Q: The target is a DUF4440 domain-containing protein: MPHENVALITRLYEALGRGDAAGMARCYAPEATFTDPFFRGLRGPEVPGMWDMLTSSAERMSVVADEIEADASTGSAHWVATYPFSRSGRDVVNDVRASFRFRDGLIVEHVDRFDARRWGAQAIGPKGNLLALPPLRALLSRALRKQLAAHLARGSAPGPAA

The starting minibinder is: QDFFLLILETFFELILAMNHNQLKRAPDEEEAEEIVEDAFEDMDEAAEEMKEIAAEVVEDVEEYNEAAEELLEEGKEELAEMLEEVKEKR

Computed backbone of the complex, before any changes:
Amino acid sequence: MPHENVALITRLYEALGRGDAAGMARCYAPEATFTDPFFRGLRGPEVPGMWDMLTSSAERMSVVADEIEADASTGSAHWVATYPFSRSGRDVVNDVRASFRFRDGLIVEHVDRFDARRWGAQAIGPKGNLLALPPLRALLSRALRKQLAAHLARGSAPGPAA
Amino acid sequence: QDFFLLILETFFELILAMNHNQLKRAPDEEEAEEIVEDAFEDMDEAAEEMKEIAAEVVEDVEEYNEAAEELLEEGKEELAEMLEEVKEKR
């Protein structure tokens, strides 16, 4: 019988495929961390906030996950995301290897690994291969962190009607 | 010389693509304007960072700086056009 955390990972990717940021948030512990090649060292509310920002900005996304394995402490998965990235309709097919640590049936650590250079080439063509280079990744990571901070502030900020 | 300009140009292409969908999904004009202002700041900071790095290694700093500023203005103009398109459809 597969461990309960296999179902947890399965629910995470099913929620992602539906654009259900609240469903994704429920998979994470309040103290969770997340890292991928662009989002470095996210903590706590930043983790579900990132998924909310990403699913809010996507026009459509297809998610297929497989090779899902887990025990009480750790887990892993392979998943592929397909989504448009640019106004020209260019699609990204991002092949991701995920690693997890769990506590009490919730994700406390989530690391995604994918090829940043390949992602860039798909997103914007041959120039995107420059995402192999630390200076460009640093610029992108900084911009993404600022966007995430702004997204979180707008989600908690009182609107004129509030 | 052209290496740092290519990094900057590539970053601007990424910023433009990332913000296109965000602008389409902004709830109102005030948020759309904030998204653009934040993007302008990211572009300004990247241009300044690349000019500082390039100043230590390129042979013709003034030519590099002129090219970097041209890329910056082109990127900002395109982003401003996206913002106006969003405003017209609201």

A: All structures and binding changes discussed here are computed predictions, not laboratory measurements.

Q: Binder L14 rests against target I124, L131 and L136, while binder D38 grazes target A150. Is L14A+D38H stronger, weaker or no different?

A: Far weaker, by prediction, with no reliable bound arrangement. Alanine probably leaves a hydrophobic gap, though either replacement could be responsible.

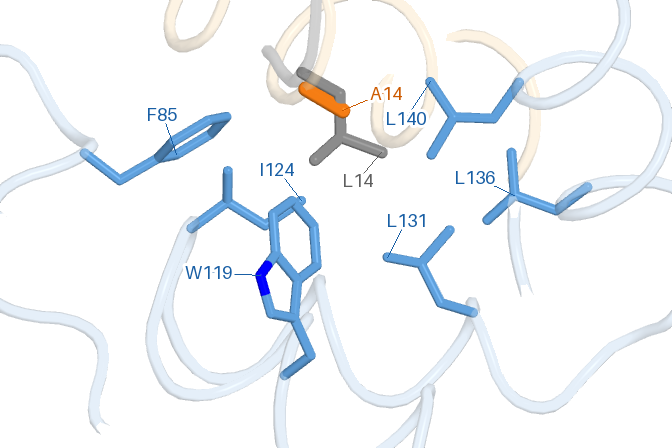
L14A near target I124, L131 and L136, with the old side chain gray, the new orange and the target blue. Throughout, dashed lines are the polar contacts of just the one model drawn; some don't hold up in repeat predictions, and the text doesn't count them.

Q: Binder M18 contacts target F85, L140 and L144. Does M18H leave binding unchanged?

A: No, predicted binding drops sharply, and the binder's placement becomes uncertain. A polar ring likely suits this greasy patch poorly.

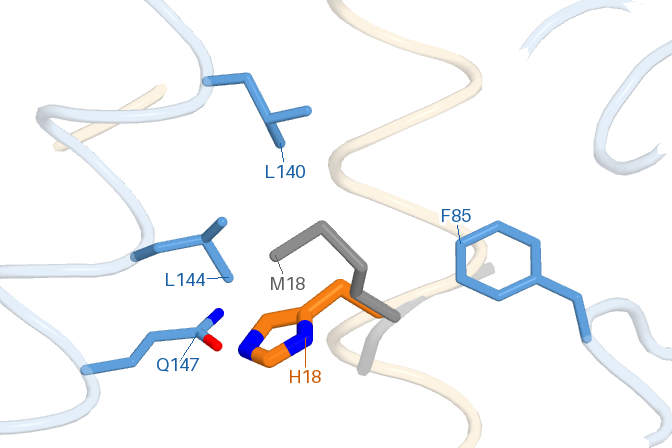
M18H, overlaid on the earlier pose, near target F85, L140 and L144.

Q: Binder E49, on helix 2, forms a salt bridge with target R142. Does E49D preserve, improve or reduce binding?

A: Predicted binding improves, making this the best design so far. D49 keeps the bridge, and binder E45 now also pairs with target R142. The shorter acid may leave room for both.

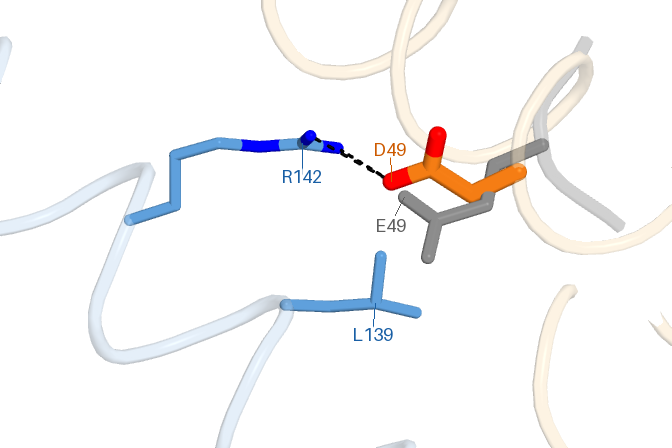
E49D beside target L139 and R142.

Q: Binder I15 brushes target A143. Is adding I15D an upgrade?

A: No, it is a large predicted downgrade, without a dependable pose. The likely cost is stripping water from a charge beside a nonpolar surface.

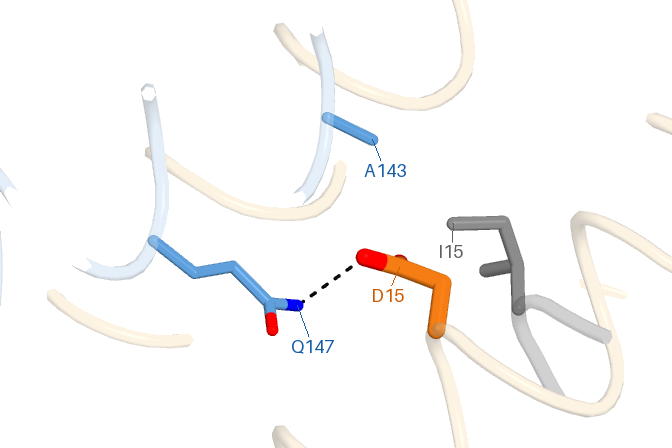
I15D near target A143 and Q147.

Q: Binder Q22 lightly touches target Q147. Is there any penalty from replacing it along with I15, in I15S+Q22H?

A: Yes, a heavy predicted penalty, and no convincing complex. This fits a preference for hydrophobic bulk at position 15, although Q22H may contribute.

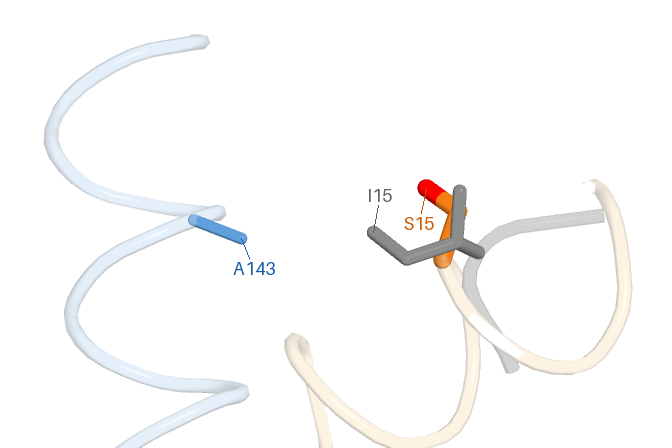
I15S, overlaid on the earlier pose, beside target A143.

Q: Binder R25 lies against target S57 and hydrogen-bonds to the target's S56 backbone. With I15 also replaced, is I15W+R25H stronger, weaker or the same?

A: Stronger in the prediction, so both join E49D in the best design so far. W15 spreads over target A143, L144 and Q147, while H25 meets target S56 and S57 without the hydrogen bond. Broader packing may help, but neither replacement earns the credit alone.

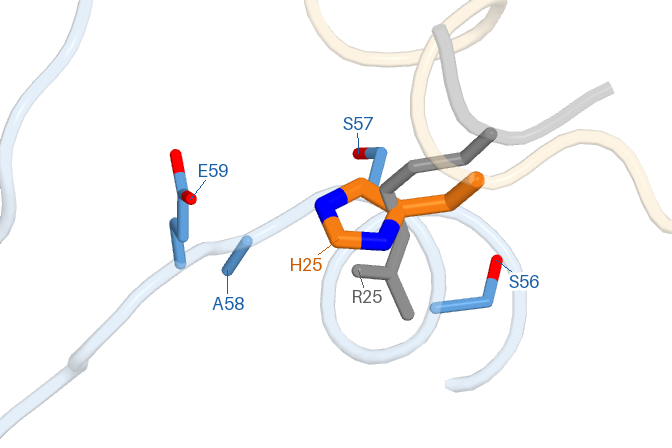
R25H beside target S56, S57, A58 and E59.

Q: Does W15L, removing that ring from target A143, L144 and Q147, leave binding unchanged?

A: Yes, predicted binding is about the same, and W15 stays. Leucine only skims target A143 and Q147, but binder F11 and L14 regain contact with target L136, perhaps compensating. The large ring appears dispensable.

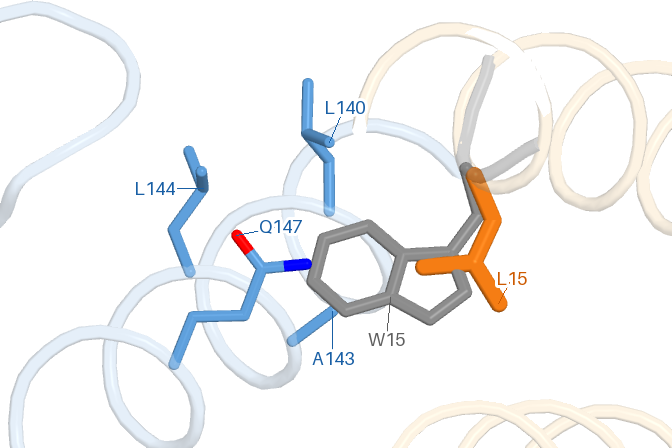
W15L near target A143, L144 and Q147.

Q: Binder F11 sits against target L139, L140 and A143, and binder L14 against target W119, I124 and L131. Is binding preserved, improved or reduced by F11Y+L14Y?

A: Greatly reduced, as modelled, with no trustworthy placement. Buried hydroxyls may lack partners, or tyrosine may crowd position 14.

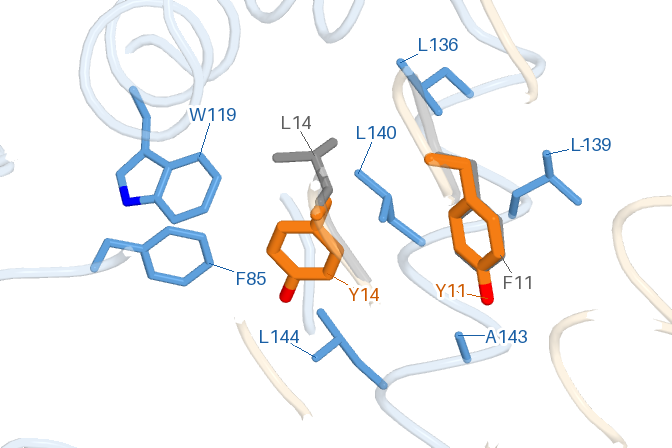
F11Y+L14Y among target W119, L136, L139 and L140.

Q: At those same contacts, is F11M+L14V an upgrade?

A: No, it is a steep predicted downgrade, again without a settled pose. Both residues remain hydrophobic, so size and shape probably matter too.

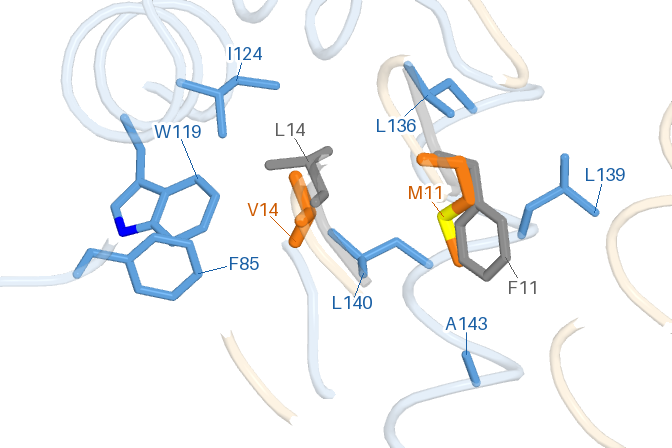
F11M+L14V among target W119, I124, L139 and L140.

Q: Binder M18 now contacts target F85, W119 and L140, and binder E41 just reaches target K146. Any penalty from M18R+E41K?

A: Yes, a severe one is predicted, and no clear binding mode emerges. Arginine likely buries a charge among hydrophobic residues, while lysine may repel target K146.

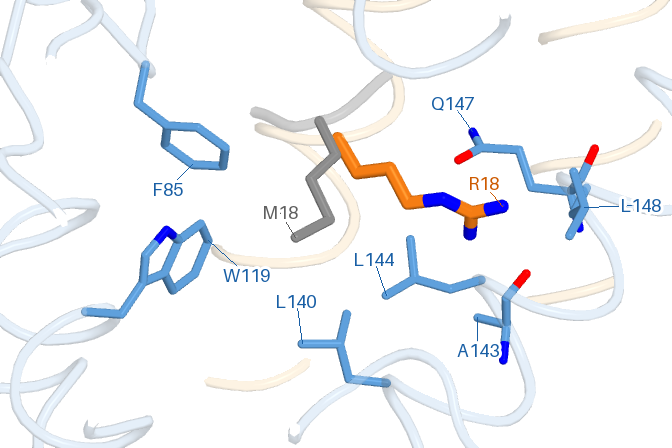
M18R, overlaid on the earlier pose, near target F85, W119 and L140.

Q: Binder F3 and M50 lean on target L133 and L139 respectively, and binder E34 grazes target R154. Is F3Q+E34Y+M50I stronger, weaker or unchanged?

A: Much weaker, by prediction. All three new residues make only glancing contact, and binder E9 loses its salt bridge to target K127. Looser hydrophobic packing may unsettle the start of helix 1.

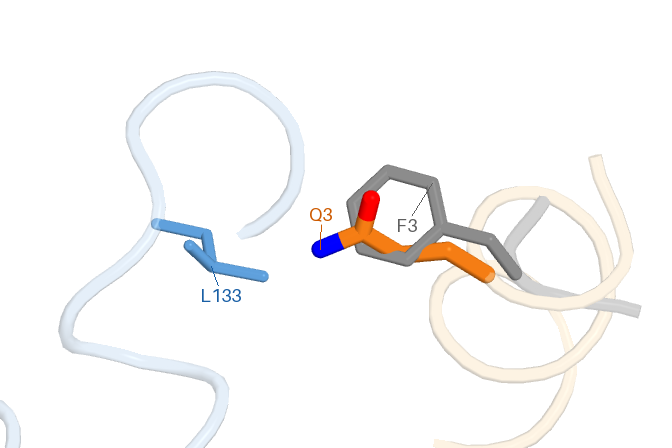
F3Q beside target L133.

Q: Binder I35, on helix 2, has marginal contact with target R154. Does I35E leave binding unchanged?

A: No, predicted binding goes down. E35 gains a salt bridge to target R154, so the contacts do not explain the loss.

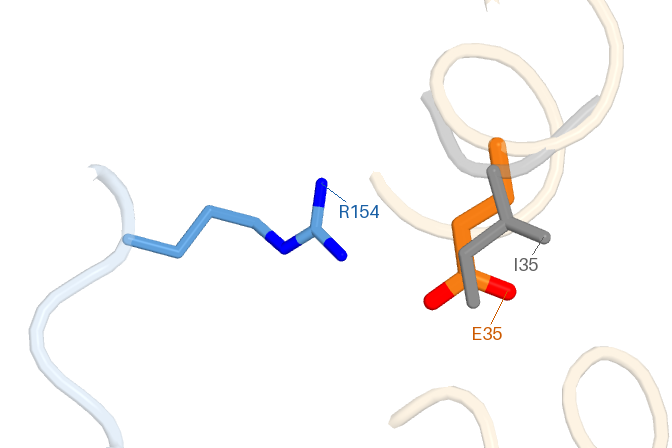
I35E beside target R154.

Q: Binder H20 rests on target R87, while binder F11 and M18 share target L140. Does F11W+M18I+H20M preserve, improve or reduce binding?

A: It greatly reduces predicted binding. W11 adds target L136, I18 shifts to target L144, and M20 keeps target R87, but binder L6 and E9 lose their hold on target K127. The bulky tryptophan may displace helix 1, though its effect is not isolated.

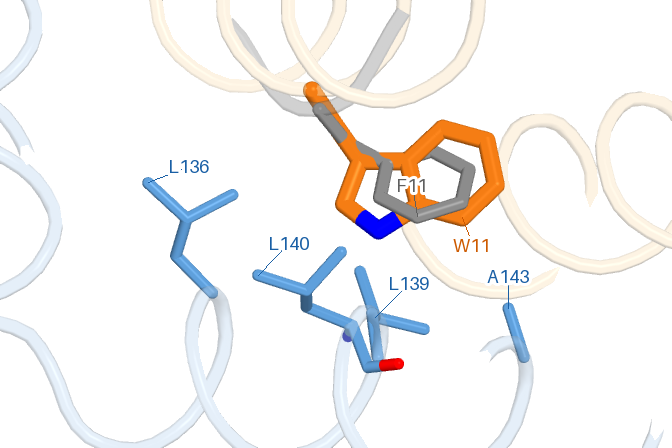
F11W among target L136, L139, L140 and A143.

Q: Binder F4 has no consistent target contact. With M18 on target F85, W119 and L140 and H20 on target R87, is F4Y+M18I+H20Y an upgrade?

A: Yes, a predicted upgrade, and all three enter the best design so far. Y4 still lacks a steady partner, I18 keeps target F85, Y20 lies against target R87, and binder L14 regains target L136. Tyrosine against arginine may be favorable, but the credit cannot be divided. Isoleucine is evidently tolerated at 18 here.

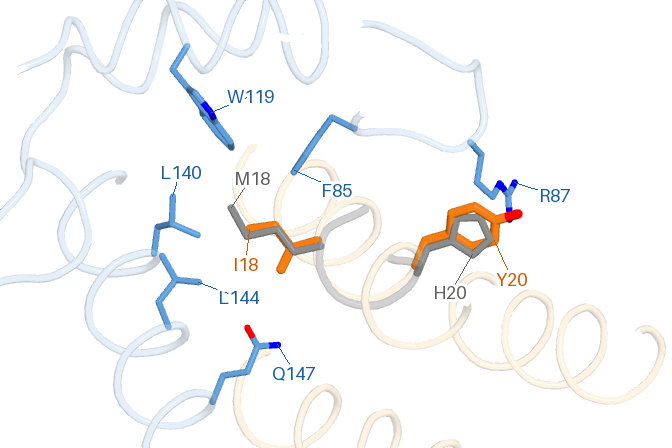
M18I+H20Y near target F85, R87 and W119.

Q: Binder Q22 now sits against target Q147. Any penalty from Q22M?

A: None is predicted, and no bonus either, so Q22 stays. Methionine keeps that contact and adds target S57, while binder E34 loses a salt bridge to target R154. These shifts may cancel.

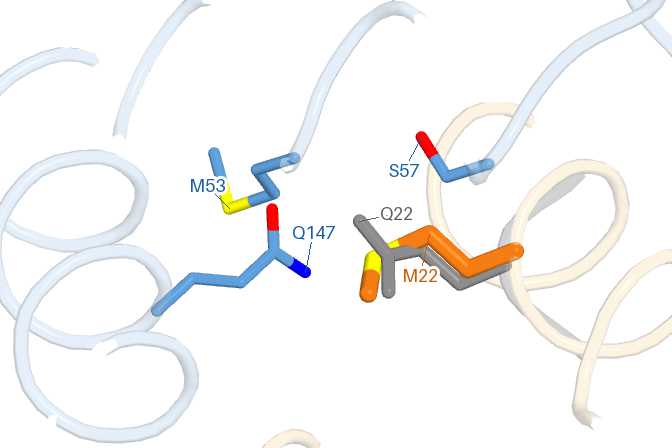
Q22M near target M53, S57 and Q147.

Q: Binder N19 hydrogen-bonds to target Q147, and binder Y20 contacts target R87. Is N19Y+Y20F stronger, weaker or no different?

A: Far weaker, as computed. F20 still meets target R87, but Y19 only brushes target Q147. The lost hydrogen bond is a plausible cause, though removing the hydroxyl at 20 may matter too.

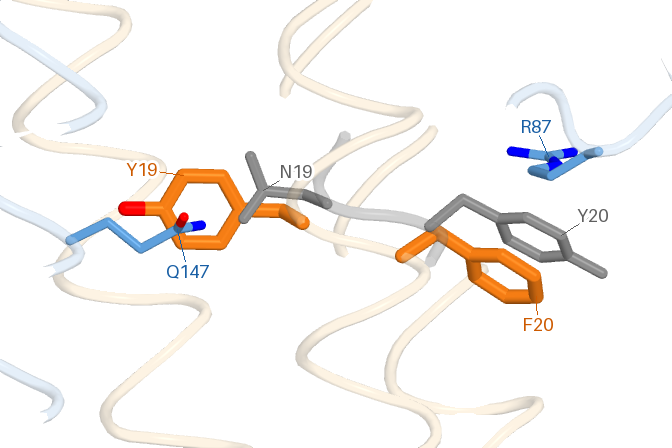
N19Y+Y20F near target R87 and Q147.

Q: Which design is best overall?

A: The one carrying F4Y+I15W+M18I+H20Y+R25H+E49D, which has a confidently modelled interface and is predicted to bind far better than the start: QDFYLLILETFFELWLAINYNQLKHAPDEEEAEEIVEDAFEDMDEAAEDMKEIAAEVVEDVEEYNEAAEELLEEGKEELAEMLEEVKEKR

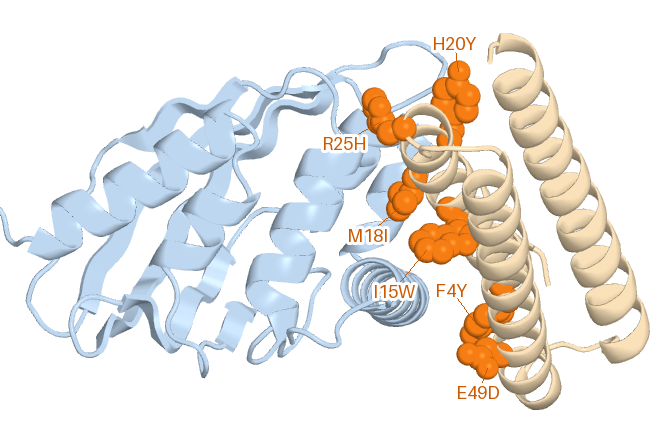
The final complex, with the target pale blue, the binder pale orange and the replaced side chains as orange spheres.

Q: What does this target want from a binder?

A: The predictions favor a closely fitted hydrophobic face on helix 1. That means binder F11 against target L136, L139 and L140, binder L14 against target W119, I124 and L131, a sizeable nonpolar residue at 15, and methionine or isoleucine at 18 beside target F85.

Around that core, they favor keeping binder F3 on target L133, N19 bonded to target Q147, and Y20 on target R87, although these preferences come from combined replacements. Binder acids complement the target's positive charges: E9 and E13 pair with target K127, and E45 and the short D49 with target R142.

They disfavor polar or charged residues at binder positions 15 and 18, and reshaping 11 and 14 together. An extra contact alone, as with I35E or Q22M, does not ensure better predicted binding.